A nanobody against ribosomal protein uL29, one swap at a time

A lone phenylalanine, the only one in the protein, sits on a helical surface otherwise rich in arginine and lysine. That surface is our site on uL29, a protein of the large ribosomal subunit, here from Chlamydiota. The binder is a 119-residue nanobody. None of these designs has been made or assayed, so every structure and binding effect is a computed prediction.

Target: MARAKKKQEEKDQSIDELRAAAAALDREIFQLRNELSMQKKLEKPHLLKVKRKEKARVLTTITLKQKGVA

Starting nanobody: QVQLVESGGGLVQAGGSLRLSCAASGITFSTYDTGWYRQAPGKERELVAGIGNIAGIPYYADSVKGRFTISRDNAKNTVYLQMNSLKPEDTAVYYCAADGIFSGSDAYWGQGTQVTVSS

Computed backbone of the complex, before any changes:
């Protein structure tokens, strides 16, 4: 239950909910990009990669739902 | 060859409006996160507005919320920044950027367009 909760939530989300999640990830990624631009480095360099991977997973889920794979 | 070309900058009086355009060649903007940054004299470059490649829901810095609007025209491969109620503090070189999937080194930048807001 808790171990699969994140993946189950993504499978159960509507396209609109997934788009909202993508927008929240976009805000986090833009904030990290702004930090990099202003400071020429990131305090936590791995976070940008992690957030991009999360966004890519959301993208794939949206694409599958739009193609009617459900 | 990737190229981002900004246009629409210039001199404007406080309270005025400008629309910046960023036309891309060599990439398709709709597959990138795109944004506008600005750098004022003596300051670091800062993110002003961004628009993600999925939801198209824009992000704005607090200093420009309610005054600036980012939009993307995928058919023209162009991103816009509508700047209203301009203030002298908005004076800067404005840069368009397209940010890829990988960290740090994959962003493409334009050469910048000067915006000067006089009192």
């Amino acid at each position: 239950m808790a171990r699969a909760k994140k993946k189950q939530e993504e499978k159960d989300q509507s396209i609109d909910e997934l788009r909202a999640a993508a927008a929240a990830l976009d805000r986090e990624i833009f904030q990290l990009r702004n930090e990099l631009s202003m400071q020429k480095k990131l305090e936590k360099p791995h976070l940008l990669k992690v957030k991009r991977k999360e966004k890519a997973r959301v993208l794939t889920t949206i694409t599958l739902k739009q193609k009617g794979v459900a | 060859q990737v190229q981002l070309v900004e246009s629409g900058g210039g001199l404007v009086q406080a309270g005025g409006s400008l629309r910046l355009s960023c036309a891309a060649s060599g990439i398709t903007f709709s597959t990138y996160d795109t944004g506008w940054y600005r750098q004022a004299p003596g300051k670091e470059r800062e993110l002003v507005a961004g628009i993600g490649n999925i939801a198209g829901i824009p992000y704005y810095a607090d200093s420009v919320k309610g005054r600036f609007t980012i939009s993307r025209d995928n058919a023209k491969n162009t991103v816009y920044l509508q700047m209203n109620s301009l203030k002298p503090e908005d004076t800067a070189v404005y840069y368009c950027a397209a940010d890829g999937i990988f960290s740090g080194s994959d962003a493409y930048w334009g050469q910048g367009t000067q915006v000067t807001v006089s009192s």

Numbering runs sequentially along each chain, with no antibody scheme. In the starting model, the nanobody's Asp33, Leu47 and Tyr59 gather around that phenylalanine, the target's Phe30. CDR3 meets the target's Arg33 and Arg52, CDR2 reaches its Ala23, Lys55 and Leu59, and the framework lies against its Asn34, Ser37 and Met38. Each step swaps nanobody residues in the working design, the best so far, and is judged against it.

Step 1. Status of Asp99 to Glu, in CDR3: predicted affinity improves over the starting design. The aspartate forms salt bridges with the target's Arg33 and Arg52. The glutamate keeps the bridge and the packing with Arg33 but lets go of Arg52, so the contacts alone do not explain the gain. An extra methylene may let the carboxylate sit more comfortably. Glu99 is carried forward.

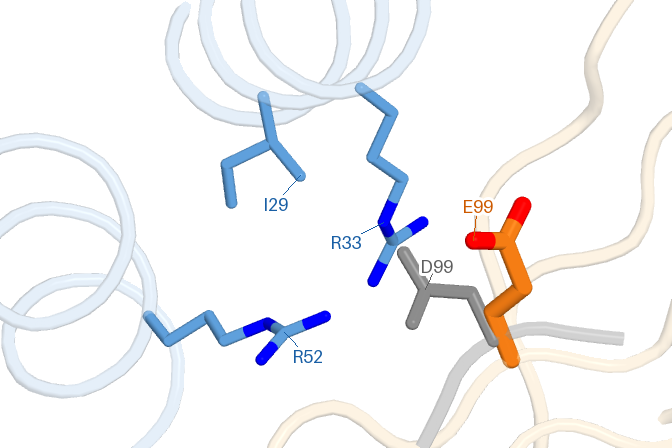
Asp99 to Glu near the target's Ile29, Arg33 and Arg52, with the old side chain gray, the new one orange and target residues blue. Each close-up shows one of several predicted models, with close polar atoms joined by dashes; some don't hold up in repeat predictions, and the text doesn't count them.

Step 2. Predicted affinity after Asp33 to Asn and Thr34 to Met in CDR1, with Gly52 to Tyr and Asn53 to Ser in CDR2, is sharply reduced. The model can no longer place the nanobody reliably. The swaps remove an acid that pairs with the target's Arg33 and Lys55, shorten a hydrogen-bond partner of Lys55, and add bulk at positions that only graze the target. The blame cannot be divided from this step, and all four are dropped.

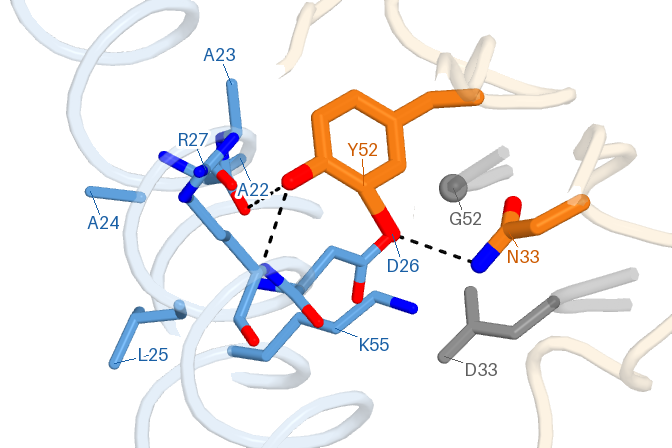
Gly52 to Tyr and Asp33 to Asn, with the target's Ala22 through Arg27 and Lys55.

Step 3. The effect of Tyr59 to Asp, in CDR2, on predicted binding is positive. The tyrosine rests on the target's Phe30 and Gln31, whereas the aspartate rests on Arg27 and Phe30, and the whole nanobody shifts. Its Asp33 leaves the target's Phe30 and Lys55 for a salt bridge with Arg52, and its Ala55 leaves Ala23. Meanwhile its Thr34 gains a main-chain hydrogen bond to the target's Arg33, and its Leu47 settles against that arginine. A small acid plausibly suits this basic surface and permits the new seating. Asp59 joins the working design.

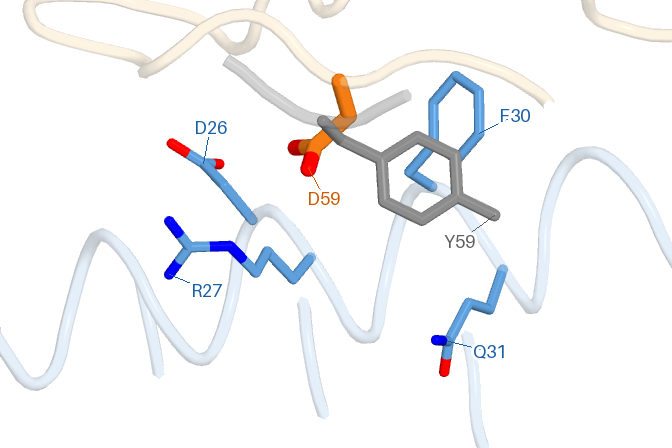
Tyr59 to Asp beside the target's Asp26, Arg27, Phe30 and Gln31.

Step 4. Owing to Asn53 to Ser, in CDR2, the modelled complex weakens. Serine still hydrogen-bonds to the target's Lys55, but the main-chain bond that asparagine also makes there is gone. The nanobody's Asp33 regains Lys55 and its Ile101 meets the target's Ala56, apparently without compensating. Serine may be too short to hold the loop as well, and Asn53 stays.

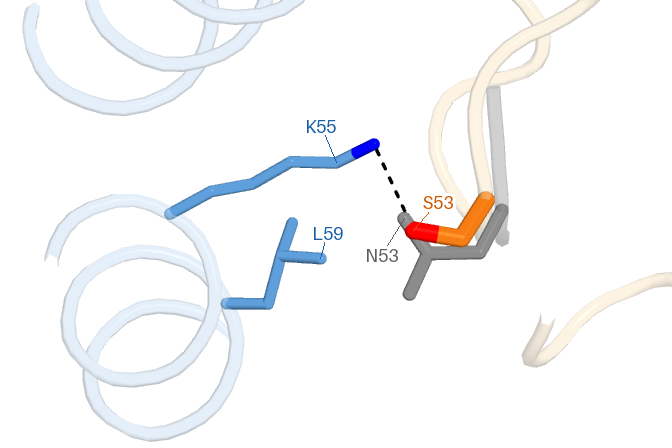
Asn53 to Ser, with the target's Lys55 and Leu59.

Step 5. The Ile57 to Val variant, changed in CDR2, parallels the working design in predicted binding. Either side chain sits against the target's Ala23, and valine adds a main-chain hydrogen bond to Asp26. Isoleucine's extra carbon seems dispensable, but with no clear gain the swap is not adopted here.

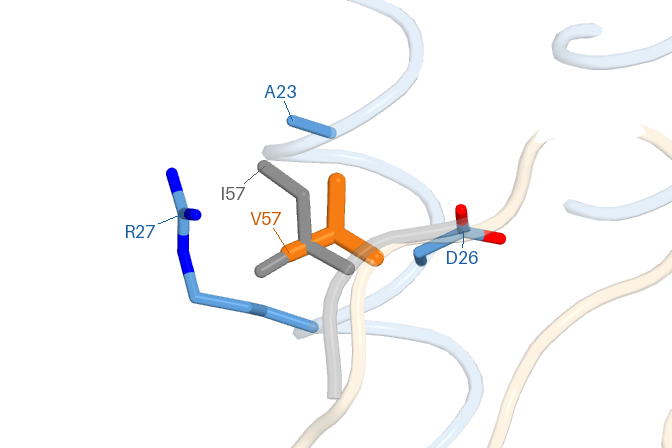
Ile57 to Val next to the target's Ala23, Asp26 and Arg27.

Step 6. Status of Gly52 to Gln, in CDR2: predicted affinity is retained. Glycine only brushes the target's Asp26 and Lys55. Glutamine reaches Ile29 and hydrogen-bonds to Arg33, Lys55 and the backbone of Asp26. In exchange, the nanobody's Asn53 loses its main-chain bond to Lys55 and its Ile57 leaves Ala23. Gains and losses appear to cancel, and Gly52 remains.

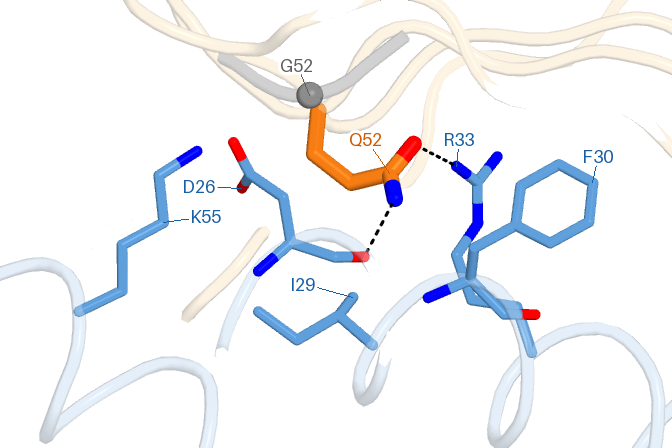
Gly52 to Gln among the target's Asp26, Ile29, Phe30, Arg33 and Lys55.

Step 7. Computed affinity after Gly35 to Ser, in CDR1, is greatly reduced, and no dependable pose emerges. The glycine lies just at the edge of the target's Arg33. Having no side chain may be its contribution, since even a serine could crowd the arginine or disturb the nanobody locally. Glycine stays.

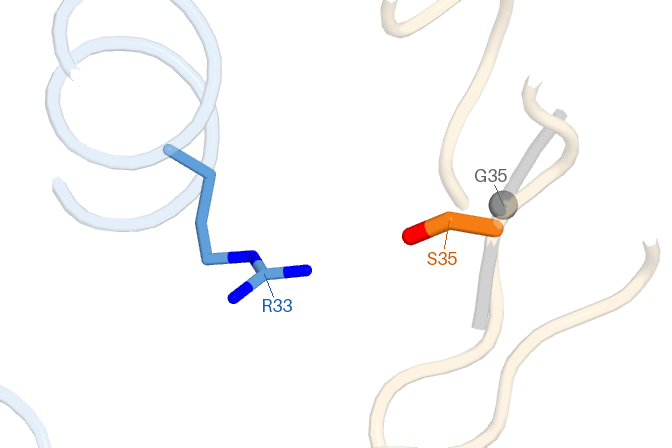
Gly35 to Ser facing the target's Arg33.

Step 8. The effect of Asp33 to Gly, in CDR1, on predicted binding is strongly negative, leaving the docking uncertain. The aspartate sits awkwardly near the target's Asp26, a like charge, but forms a salt bridge with Arg52. Glycine removes the repulsion and the bridge together, and the bridge seems to matter far more. The swap is discarded.

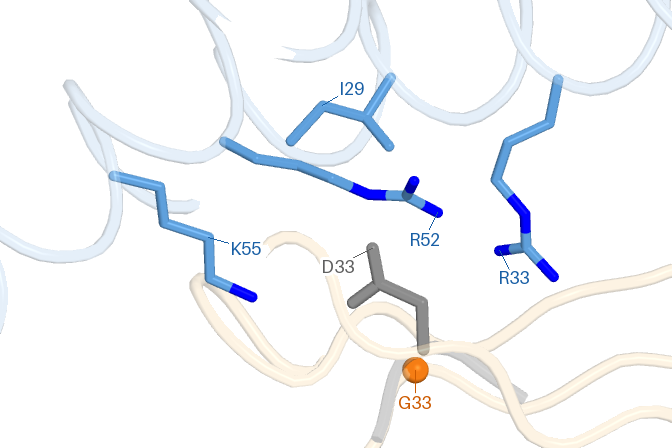
Asp33 to Gly, overlaid on the working design's pose, with the target's Ile29, Arg33, Arg52 and Lys55.

Step 9. Owing to Asp33 to Gln, the complex is predicted to weaken severely, again without a trustworthy pose. Glutamine restores a polar side chain that could hydrogen-bond to the target's Arg52, but it is longer than aspartate and uncharged. Polarity alone appears insufficient, and Asp33 is kept.

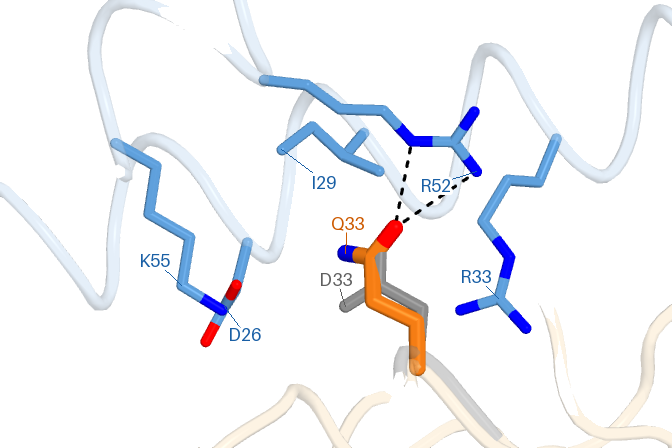
Asp33 to Gln near the target's Asp26, Ile29, Arg33, Arg52 and Lys55.

Step 10. The Asp33 to Asn variant falls far below the working design in predicted binding and finds no settled placement. This is the cleanest comparison, because asparagine has nearly the same shape as aspartate but cannot form the salt bridge with the target's Arg52. Charge is the likely requirement, and this swap may have been enough to sink step 2. It is dropped.

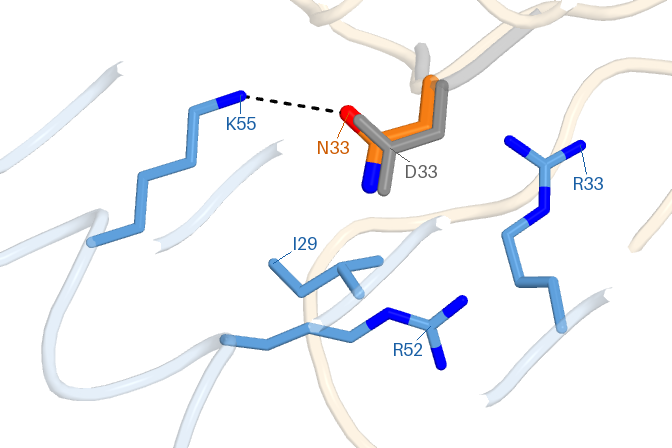
Asp33 to Asn, with the target's Ile29, Arg33, Arg52 and Lys55.

Step 11. Status of Gly52 to Leu: predicted affinity is much diminished. Leucine fills the space against the target's Asp26, Ile29 and Lys55, and the nanobody's Asn53 loses its main-chain bond to Lys55. Glutamine incurs that same loss but offers hydrogen bonds in return. A branched hydrocarbon between charged groups probably shields them from water without satisfying them. Gly52 stays.

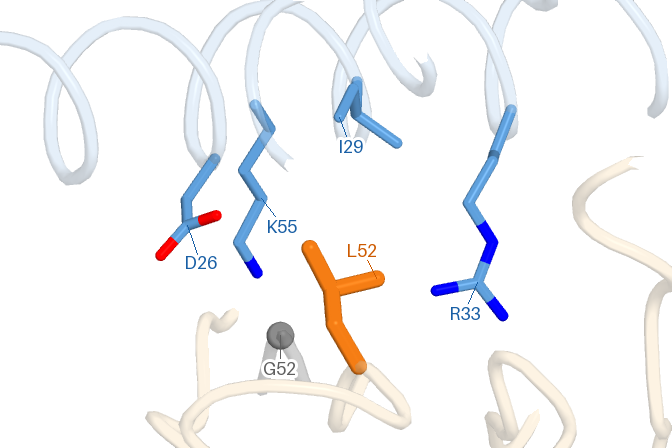
Gly52 to Leu among the target's Asp26, Ile29, Arg33 and Lys55.

Step 12. Predicted affinity after Phe29 to Leu in CDR1, Asn53 to Tyr and Ile57 to Val in CDR2, and Gly100 to Ser in CDR3 is improved. Where asparagine engages only the target's Lys55, tyrosine lies along Lys55, Ala56 and Leu59, keeps the main-chain bond to Lys55, and hydrogen-bonds to the backbone of Arg52 and Ala56. Val57 behaves as in step 5, Ser100 preserves glycine's main-chain bond to the target's Arg52, and position 29 makes no lasting contact either way. The tyrosine is a tempting explanation, but no variant isolates it. All four swaps are carried forward.

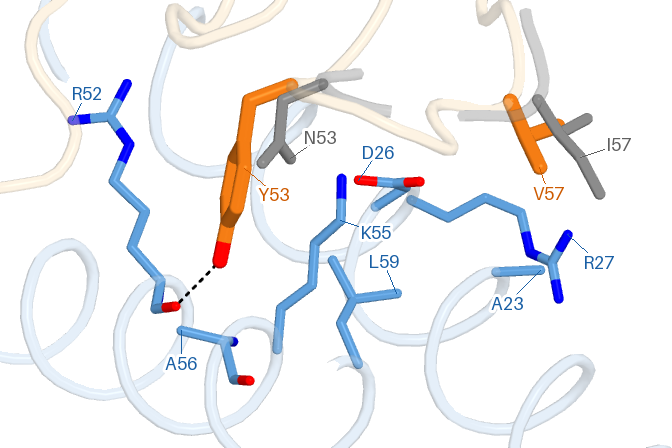
Asn53 to Tyr and Ile57 to Val, with the target's Ala23, Asp26, Arg27, Arg52, Lys55, Ala56 and Leu59.

Step 13. The combined effect of Gly52 to Arg and Gly56 to Leu in CDR2, with Ile101 to Val and Ser103 to Arg in CDR3, is strongly negative for predicted binding. No credible pose survives. Both glycines lie close to the target's Asp26 and Lys55, while Ile101 rests on its Arg52 and Ser103 skims it. Crowding and added positive charge near a basic surface are reasonable suspects, though they cannot be separated. None of the swaps is kept.

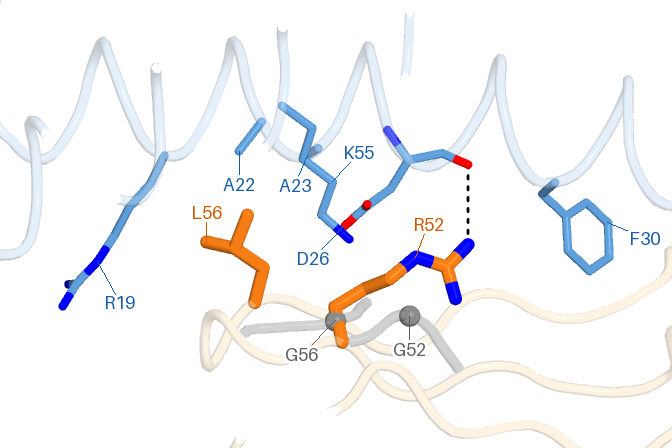
Gly52 to Arg and Gly56 to Leu near the target's Arg19, Ala22, Ala23, Asp26, Phe30 and Lys55.

Step 14. Owing to Asp33 to Arg, the modelled complex weakens drastically and loses any well-defined arrangement. The aspartate lies against the target's Arg33 and pairs with its Arg52, so the swap puts a long cation where it would face other arginines. That fits the apparent need for negative charge here, and Asp33 remains.

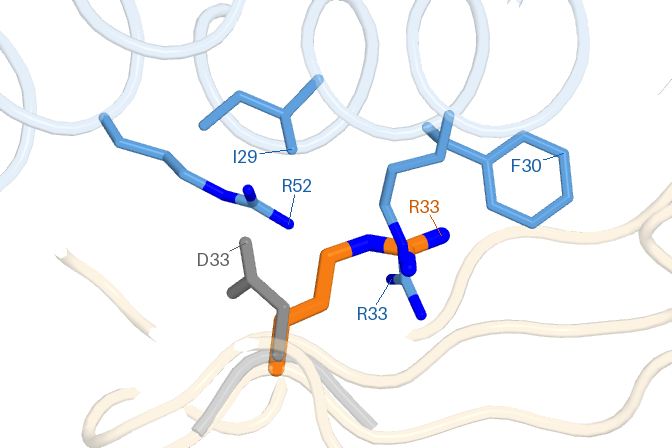
Asp33 to Arg, superimposed on the working design's pose, with the target's Ile29, Phe30, Arg33 and Arg52.

Step 15. The Gly50 to Gln variant, changed in CDR2, is predicted to underperform the working design by a wide margin. Glycine lightly contacts the target's Phe30 and Arg33, whereas glutamine presses on Phe30 and hydrogen-bonds to the backbone of Asp26. However, the nanobody's Asp33 trades the target's Arg52 for Lys55, its Thr34 loses the bond to Arg33, and its Tyr37 leaves Ser37. The added side chain seems to pry apart better contacts than it makes. Gly50 stays.

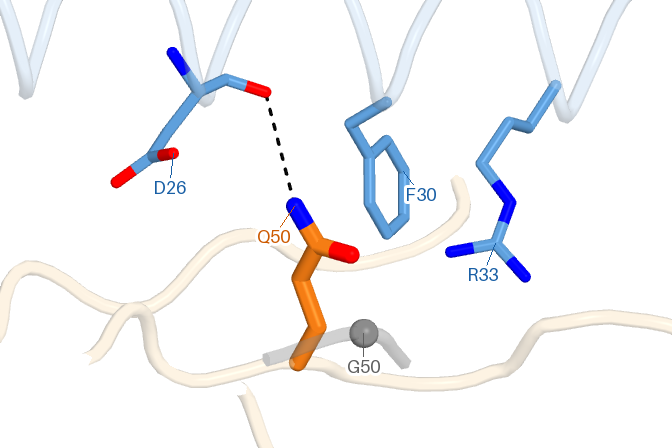
Gly50 to Gln beside the target's Asp26, Phe30 and Arg33.

Step 16. Status of Asp59 to Ile: predicted affinity drops steeply, and the pose becomes unreliable. The aspartate rests on the target's Phe30, which might seem to invite a hydrophobic partner. Yet neither isoleucine nor the original tyrosine does as well, suggesting that the acid's charge or compact shape counts for more. Asp59 is kept.

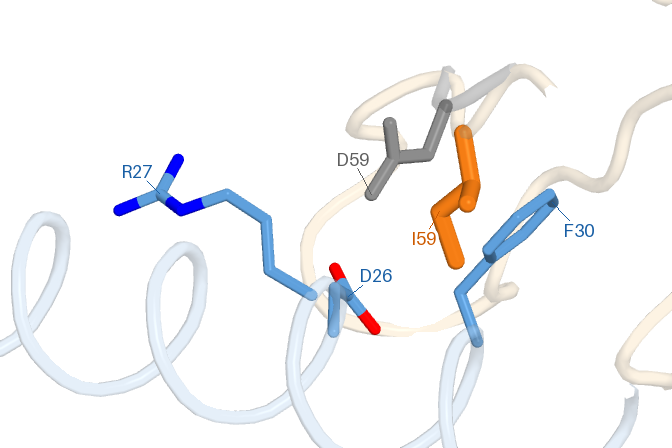
Asp59 to Ile, placed on the working design's pose, with the target's Asp26, Arg27 and Phe30.

Step 17. Computed affinity after Gly50 to Thr is heavily reduced, with no convincing docking. Threonine is smaller than glutamine but branches right next to the backbone. Together the two results suggest that the target's Phe30 and Arg33 leave little room for a side chain here. Glycine remains.

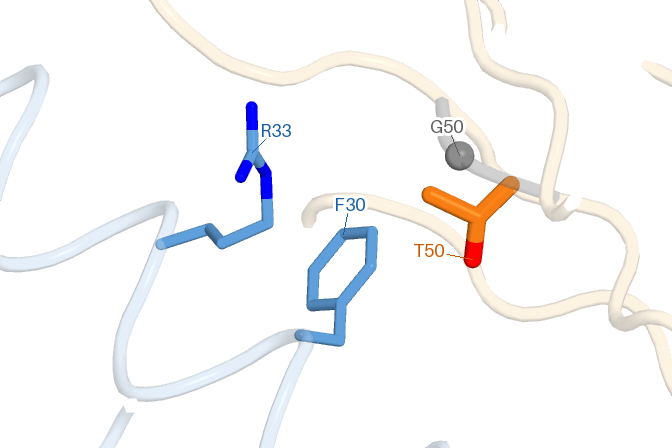
Gly50 to Thr facing the target's Phe30 and Arg33.

Step 18. The effect of Ser100 to Phe, in CDR3, on predicted binding is neutral. The main-chain hydrogen bond to the target's Arg52 persists, and the ring finds nothing to pack against. Glycine, serine and phenylalanine all make that bond, so this position seems to work through its backbone. Ser100 stays.

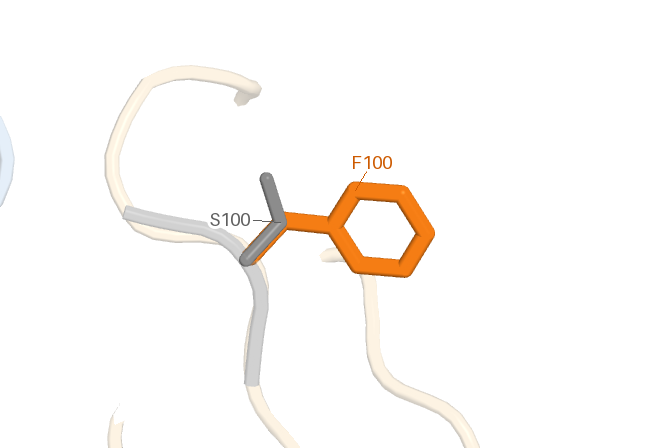
Ser100 to Phe, with no target residue near enough to be drawn.

Step 19. Owing to Asp59 to Tyr in CDR2, with Glu99 to Ala, Ile101 to Gly and Ala107 to Glu in CDR3, the complex is predicted to weaken greatly. Tyrosine returns to the target's Arg27, Phe30 and Gln31, and the pose shifts, undoing the step 3 gains at the nanobody's Asp33, Thr34 and Leu47. Ala99 forfeits the salt bridges that Glu99 by now makes with the target's Arg33 and Arg52, Gly101 gives up the packing on Arg52, and Glu107 finds no steady partner. Any of the losses could contribute, and the set is rejected.

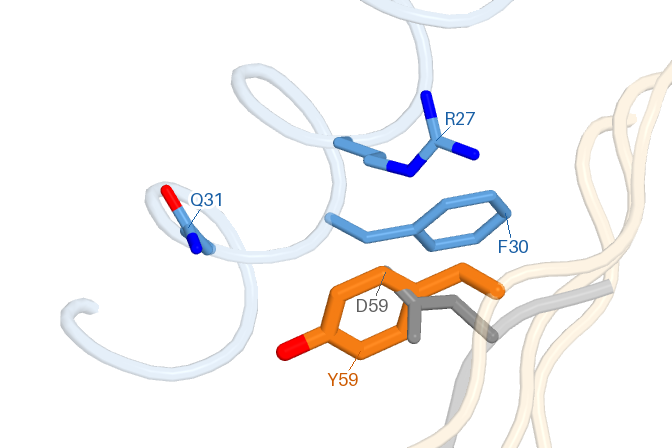
Asp59 to Tyr beside the target's Arg27, Phe30 and Gln31.

The best design overall is the one from step 12, which differs from the start by Leu29, Tyr53, Val57, Asp59, Glu99 and Ser100. It is predicted to bind far better than the starting nanobody, although confidence in its modelled interface is only moderate.

Final nanobody: QVQLVESGGGLVQAGGSLRLSCAASGITLSTYDTGWYRQAPGKERELVAGIGYIAGVPDYADSVKGRFTISRDNAKNTVYLQMNSLKPEDTAVYYCAAESIFSGSDAYWGQGTQVTVSS

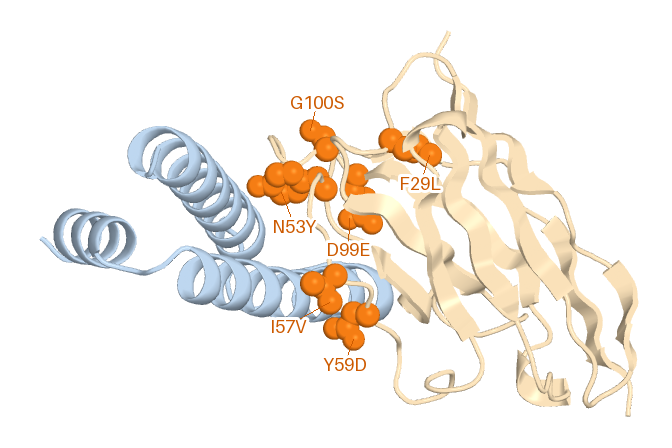
The whole final complex, with the target pale blue, the nanobody pale orange and the side chains that differ from the start as orange spheres.

The predictions favor a binder that meets the target's Arg33 and Arg52 with acids: aspartate at nanobody position 33 and glutamate at 99. They also favor aspartate at 59, beside the target's Phe30. The best model places a tyrosine at 53 along the target's Lys55, Ala56 and Leu59, though its separate contribution is untested. Valine or isoleucine serves at 57 against the target's Ala23, and position 100 tolerates very different side chains. The framework, never varied, completes the interface, with Leu47 on the target's Phe30, Arg33 and Asn34, and Glu44 paired with its Lys40.

The predictions disfavor neutralizing or reversing the charge at nanobody position 33, putting hydrophobic bulk at 59, and shortening 53 to serine. They favor leaving glycine at 35 and 50, where the target seems to need room, and either glycine or glutamine over leucine at 52. On this surface, the models reward well-placed negative charge and a close fit more consistently than added bulk.